Researcher: The binder covers a patch of helices, strands and loops on our target, a deazaflavin-dependent oxidoreductase of the nitroreductase family from Alphaproteobacteria.

The target sequence is MSTPKFDDIPKDINALIAAHIKQYLTDPEAAHMWDARPVGLPGEATTLLLTTIGRKSGEPRHVPLLYVDDGDGYLIIGSKGGNVDHPVWFLNLQANPECEIRVGAPPIKARARVLEGDERARAWKKITDLHHVYAKYQARADRQIPVVRLEPIKE

The starting design, an 88-residue minibinder, is SKLDDFLIKEMKKIFKEQYKDAEILWNFLIDVADEKDDEGLIKILKDLKAKGASKEEIAKSFVDYVKKNGLVKKYAKAVMDKGLDAIN

Backbone model:
């Protein structure tokens, strides 16, 4: 019996994430598929690199995230492994919804939109059908995990 | 306090074991400072980056700052949670 959990996060996870960021910045095509076994998934998963602006520092902040395609946009989830606090990238997006994304490709500008109501419900089902672990994270969290749609800005 | 001393020890262990160089630790701590709206820490971290400080100098300066300002519990929680932030 296998139960993937964030409690099993490897000691070197920060080094793995840092390496993934560096790979995305230099070779985004190669960085697109990532071995997600360290975070409890059974194999490789698609990722994007989200770049937000730090709320106070103004520094660009890079985070690689699993995503789900949604027409012309991309769905990402602020689960933070079921933690009671929202992830920092979500707080940055709330302060400034304009961001950059690399989806196996050079950066494009995007705007984040937090999904609500029926739209969120449909996206949540789509996400959990693909990655059932997120239902476990929601059961653990005392907050509704946000679903964010990243929408490329044209022009 | 004994709780503060324990939490400092745990943060130092995390910095030693999970952050292998100055760039990685700096990027982690600037995120934490942004999350906490801590302009004092942001200034310290930017100064450390500008002078090319080592990982050890960055860790020490952070610990000294949080001890001096009575922020040990606040930042220990943030340090322990950050690996989760990179997991969505």
């Amino acid at each position: 019996m296998s139960t993937p959990k964030f409690d099993d996060i490897p000691k070197d996870i920060n080094a793995l994430i840092a390496a993934h960021i560096k790979q995305y910045l230099t070779d985004p095509e190669a960085a697109h598929m990532w071995d997600a076994r360290p975070v409890g998934l059974p194999g490789e998963a698609t990722t994007l690199l989200l770049t937000t602006i730090g709320r106070k520092s103004g520094e660009p902040r890079h985070v690689p995230l699993l995503y789900v395609d949604d027409g012309d946009g991309y769905l990402i989830i602020g689960s933070k492994g079921g933690n009671v606090d929202h992830p920092v990238w979500f707080l940055n997006l709330q302060a400034n919804p304009e961001c950059e994304i690399r989806v196996g490709a050079p950066p494009i500008k995007a705007r984040a939109r937090v999904l609500e109501g029926d739209e969120r419900a449909r996206a949540w089902k789509k996400i959990t059908d693909l990655h059932h672990v997120y239902a476990k994270y929601q059961a653990r969290a005392d907050r509704q995990i946000p679903v964010v749609r990243l929408e490329p800005i044209k022009e | 306090s004994k709780l503060d001393d324990f939490l400092i020890k745990e943060m130092k262990k995390i910095f030693k074991e999970q952050y292998k160089d100055a760039e990685i630790l700096w990027n982690f701590l600037i995120d934490v400072a942004d999350e906490k709206d801590d302009e004092g820490l942001i200034k310290i971290l930017k100064d450390l980056k500008a002078k090319g400080a080592s990982k050890e100098e960055i860790a020490k300066s952070f610990v000294d700052y949080v001890k001096k300002n009575g922020l040990v519990k606040k930042y220990a929680k943030a340090v322990m949670d950050k690996g989760l932030d990179a997991i969505n």

How do they meet?

Modeller: The binder's second helix lies against the target's basic stretch from R55 to R61, while its fifth helix and tail reach target I17, K80 and V88. All structures here are computed, and each effect reflects how a structure prediction model rates the interface, so nothing is measured.

Researcher: What does D85F do, in the binder's fifth helix?

Modeller: Predicted affinity rises sharply. The aspartate rests against target P87 and V88 and hydrogen-bonds to the V88 backbone, whereas phenylalanine only grazes V63 and W89. Binder D37 also switches its salt bridge from target R55 to K56. Sparing a charge from partial burial may help in this setting, but the contacts don't explain so large a gain. This variant becomes the baseline.

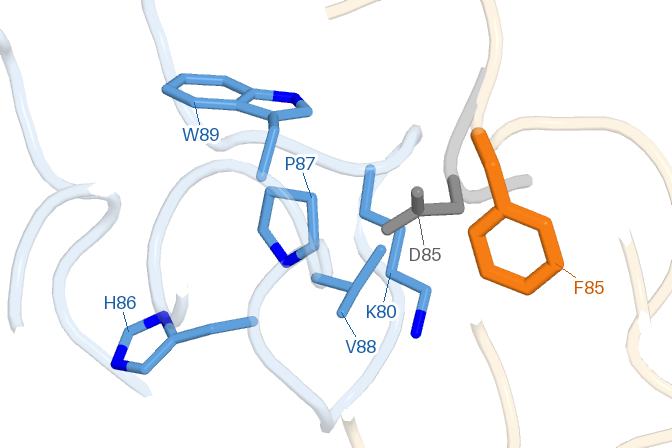
Binder D85F near target P87, V88 and W89, with the old side chain gray, the new one orange and target residues blue. These views use one predicted model apiece and draw its polar contacts as dashes; the text follows the consensus of the predictions, so the two can differ.

Researcher: What about I24D, M80F and F85D together?

Modeller: Predicted affinity falls a long way. In the second helix, position 24 trades nonpolar contact with target A15 and A18 for a salt bridge to K22. The restored aspartate at 85 pairs with target K80, and binder position 80 has no lasting contact either way. The loss can't be assigned to one mutation.

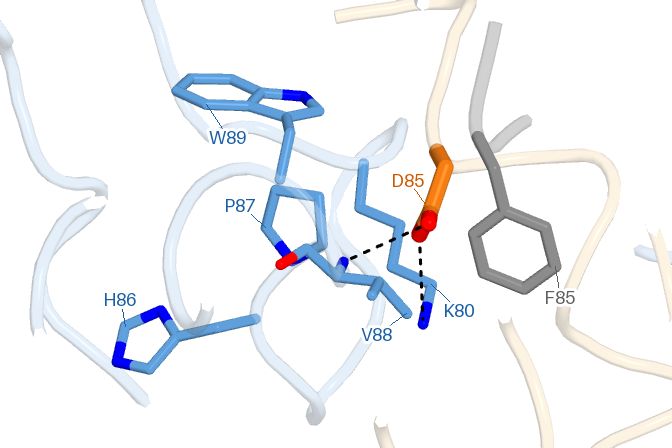
Binder F85D with target K80, P87, V88 and W89.

Researcher: And I24D alone?

Modeller: That is enough for a steep fall in predicted affinity. Isoleucine suits the small nonpolar patch of target A15 and A18. Aspartate leaves it for K22, while binder E23 loses its own bridge to that lysine. In this baseline, the rearranged charge pairs apparently don't repay the lost packing.

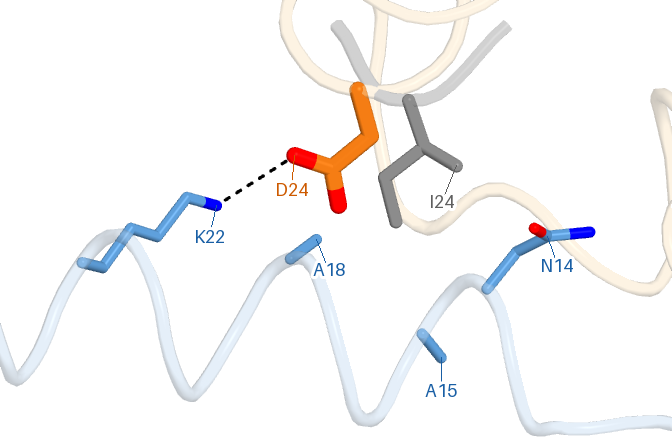
Binder I24D with target A15, A18 and K22.

Researcher: How does a variant with E35Q, K82S and A86L fare?

Modeller: Its predicted affinity falls heavily. At the end of the second helix, Q35 escapes the like charge of target D85 and reaches H86, V88 and L91, but gives up the salt bridge to K80. In the fifth helix, S82 loses a faint contact with target K11, and the bulkier L86 meets I13 instead of I17. Any of these could contribute, and the baseline stays D85F.

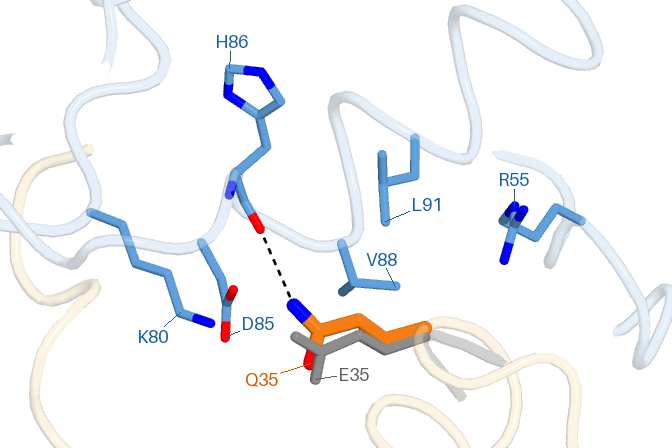
Binder E35Q with target R55, K80, D85, H86, V88 and L91.

Researcher: What happens with L84I, in the fifth helix?

Modeller: Predicted affinity holds about steady. Leucine sits against target I9, while isoleucine brushes I13, N14 and I17, and binder A86 loses touch with I17. The site seems to accept either hydrophobic shape, and the baseline keeps leucine.

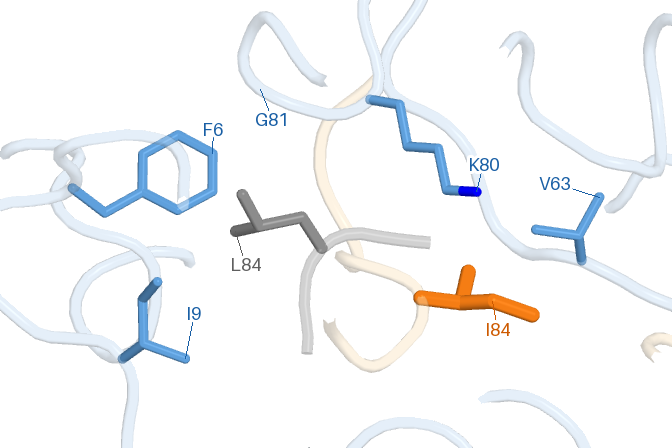
Binder L84I with target F6, I9, V63 and K80.

Researcher: And D37K, in the loop after the second helix?

Modeller: There is a large fall in predicted affinity. Aspartate forms a salt bridge with target K56. Lysine still touches K56, but brings a positive charge close to R55. Replacing attraction with repulsion beside this basic loop is the likely cost.

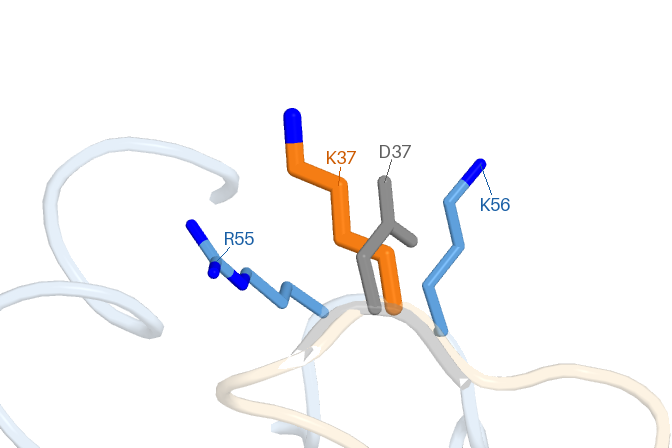
Binder D37K with target R55 and K56.

Researcher: What comes of combining E35K, E39R and F85V?

Modeller: Predicted affinity falls sharply, and the model can't place the binder reliably, so I can't describe new contacts. In the baseline, E35 pairs with target K80 and E39, in the third helix, pairs with K56. Reversing both charges plausibly hurts, though shrinking F85 may matter too.

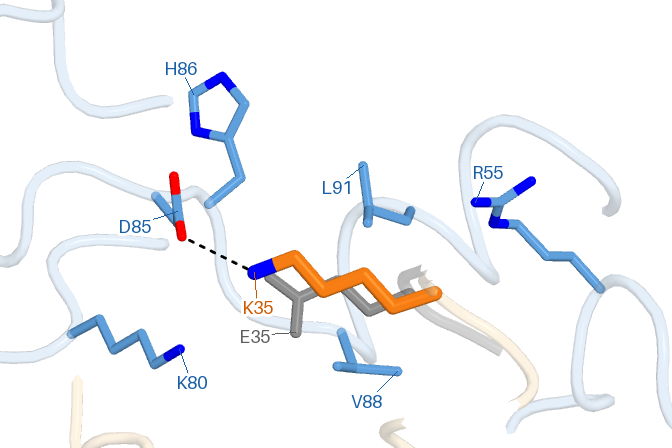
Binder E35K with target R55, K80, D85 and V88.

Researcher: What about K20E, in the loop after the first helix?

Modeller: It leaves predicted affinity essentially unchanged. Lysine lies against target A15, and glutamate only skims it. Neither has a charged partner on the target, which may be why the reversal is tolerated. The baseline keeps K20.

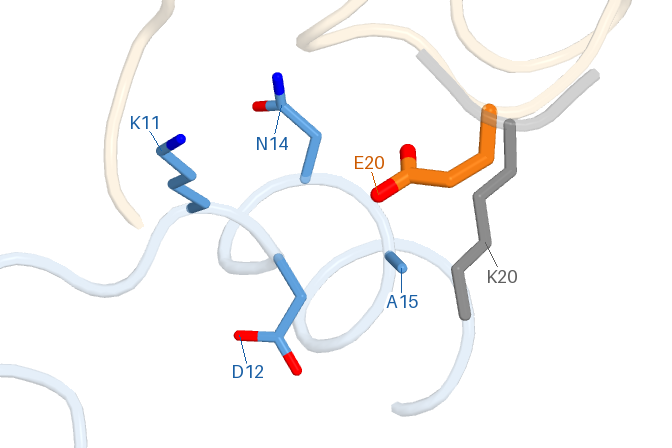
Binder K20E with target N14 and A15.

Researcher: How does D34E turn out, in the second helix?

Modeller: Predicted affinity falls by a wide margin. Aspartate nestles into the target's G54 to S57 turn, hydrogen-bonding to the K56 and S57 backbone and the S57 side chain. Glutamate keeps those bonds and adds a salt bridge to R55. However, binder I30 loses target R61, D31 loses V88, and E35 loses its backbone bond to R55. The extra methylene probably pushes the helix out of its close fit.

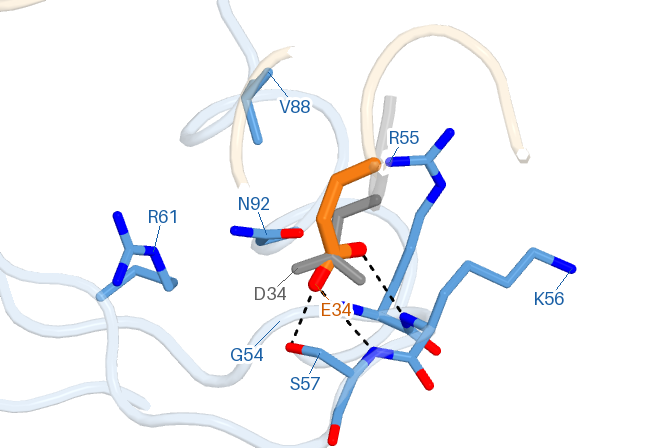
Binder D34E with target G54, R55, K56, S57 and R61.

Researcher: What do Q18H, D31E and D37A do together?

Modeller: Predicted affinity falls, though less drastically. In the first helix, H18 turns light contacts with target K11 and N14 into hydrogen bonds. E31, in the second helix, preserves the bridge to R61 and the contact with V88. A37 still touches K56 but can't pair with its charge. That loss would fit the D37K result, although this variant doesn't isolate it.

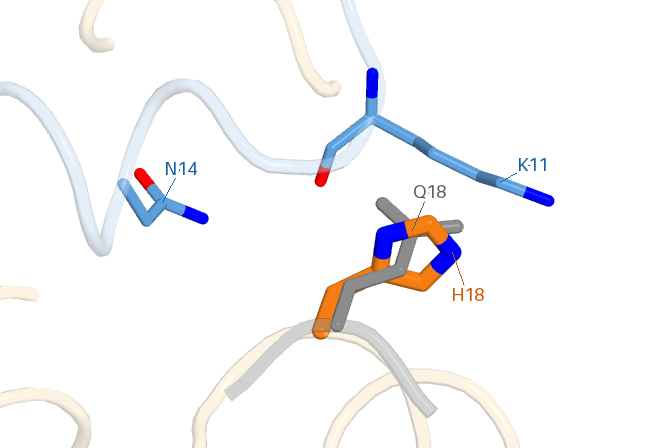
Binder Q18H with target K11 and N14.

Researcher: And N27D, D34Q and A86I?

Modeller: Predicted affinity falls steeply, with no dependable arrangement of the complex. In the baseline, N27 in the second helix hydrogen-bonds to target R61, D34 fits the turn around S57, and A86 meets I17. Glutamine lengthens position 34 as glutamate does, so it is a suspect, but the other mutations could share the blame.

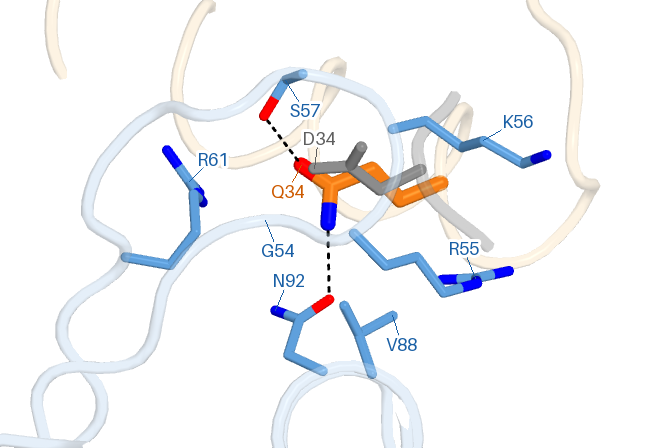
Binder D34Q with target G54, R55, K56, S57 and R61.

Researcher: How about Y19H, G83A and A86V?

Modeller: A large fall in predicted affinity follows, and the binder's placement is again uncertain. Y19, just after the first helix, normally contacts and hydrogen-bonds to target N14. G83 and A86 are small fifth-helix residues near target I9 and I17, so enlarging them might cause crowding. That remains a guess.

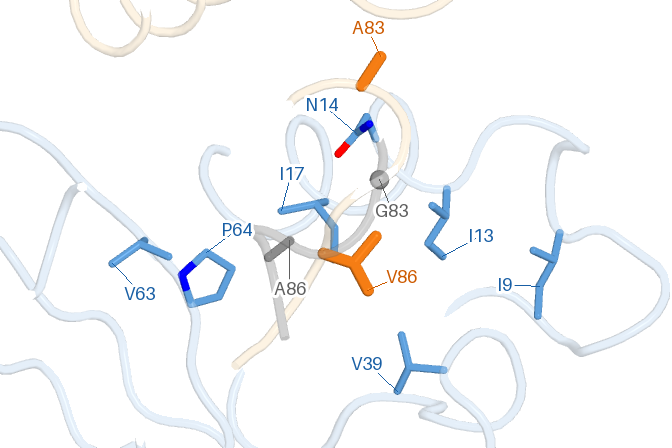
Binder A86V and G83A with target I9, I13, N14 and I17.

Researcher: What is the effect of D37S, I42L and K46G?

Modeller: Predicted affinity falls far below the baseline, and no trustworthy docking emerges. Serine removes the charge that pairs with target K56. In the third helix, leucine reshapes the side chain lying against K56 and S57, and glycine removes the one that reaches S57 and E59. Glycine can also destabilize a helix. These effects can't be separated.

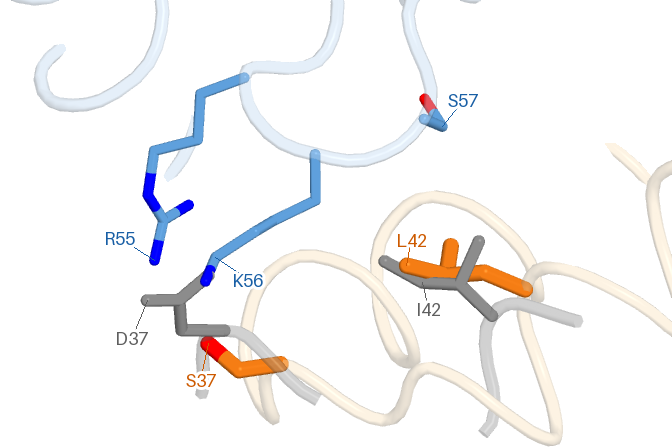
Binder I42L and D37S with target R55, K56 and S57.

Researcher: What about Y19L, I24D and F85D?

Modeller: Predicted affinity rises strongly, making this the new baseline. L19 gives up tyrosine's hydrogen bond and only lightly touches target N14, while binder Q18 gains hydrogen bonds to the backbone of K11 and N14. D24 pairs with target K22. Binder D85 pairs with K80 and hydrogen-bonds with V88 and W89.

I24D and F85D also appear in the variant with M80F, whose predicted affinity falls. This one has L19 and keeps M80, so their effect seems to depend on the rest of the binder. Leucine may let Q18 settle against the target, but Y19L is not tested alone.

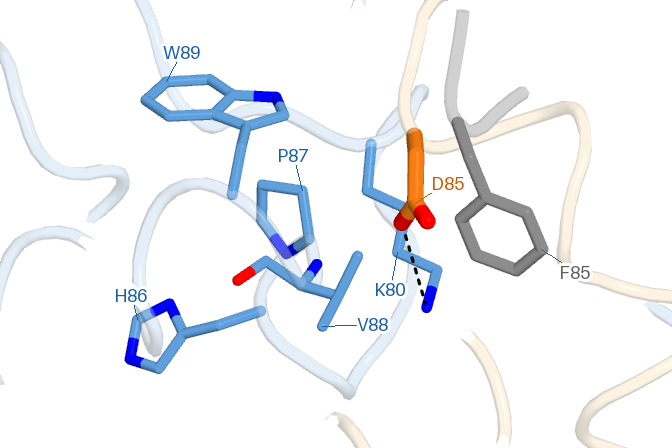
Binder F85D with target K80, P87, V88 and W89.

Researcher: What does L19F do to that baseline?

Modeller: Predicted affinity clearly falls. Phenylalanine makes fuller contact with target N14, but binder G83 loses its backbone hydrogen bond to N14, and I87 loses its backbone bond with K80. The ring may disturb how the fifth helix and tail sit. Leucine stays.

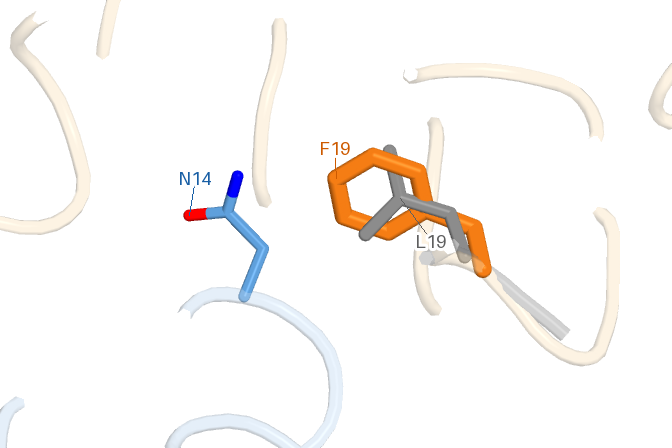
Binder L19F with target N14.

Researcher: And E39L, in the third helix?

Modeller: Predicted affinity hardly moves. In this baseline glutamate only brushes target K56, and leucine lies more fully against it. With binder D37 pairing with K56, the charge at 39 seems dispensable. The baseline is unchanged.

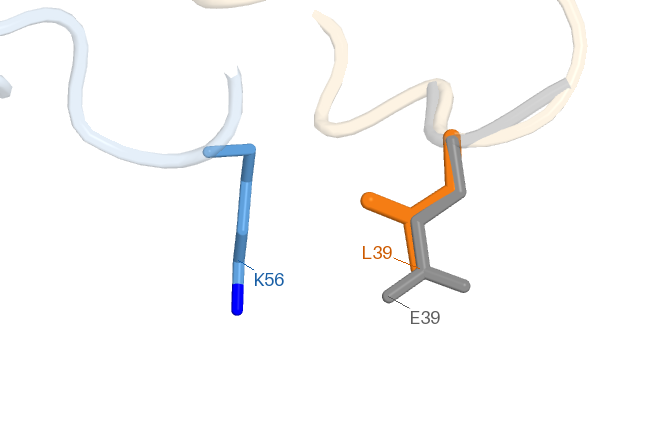
Binder E39L with target K56.

Researcher: Which design is best overall?

Modeller: The one that differs from the start by Y19L and I24D, with position 85 back to aspartate. Its predicted affinity is far higher than the start's, and its interface is modelled with confidence.

Its sequence is SKLDDFLIKEMKKIFKEQLKDAEDLWNFLIDVADEKDDEGLIKILKDLKAKGASKEEIAKSFVDYVKKNGLVKKYAKAVMDKGLDAIN

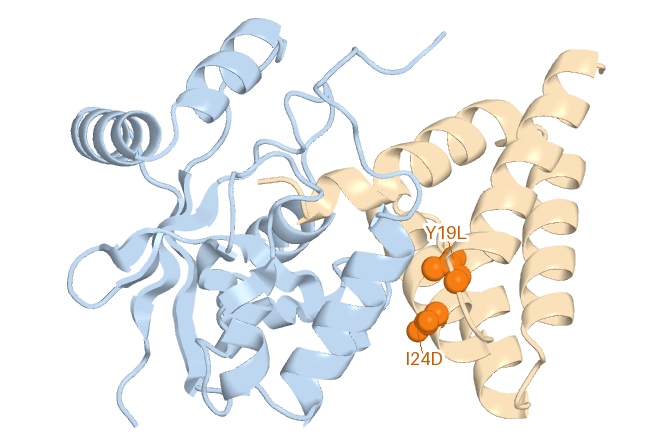
The whole final complex, with the target pale blue, the binder pale orange and side chains that differ from the start as orange spheres.

Researcher: So what does this target want from a binder?

Modeller: The predictions favor acidic side chains facing its basic loop: a short aspartate at binder 34 for the turn around target S57, and another at 37 for K56. Lengthening the first or making the second positive lowers predicted affinity sharply. Binder N27 and D31 engage target R61, E35 pairs with K80, and I42 and K46 lie against S57, though none is tested singly.

Near target N14, the predictions favor leucine over phenylalanine at binder 19, alongside a hydrogen-bonding Q18. Aspartates at 24 and 85 meet target K22 and K80 in the best design, but with Y19 present, isoleucine and phenylalanine do better there. Position 84 accepts leucine or isoleucine, and 20 and 39 tolerate the changes tried. Keeping 83 and 86 small is prudent, on evidence from combined mutations only. Avoid adding bulk just to gain a contact, since both D34E and L19F do so while neighbouring contacts are lost and predicted affinity falls.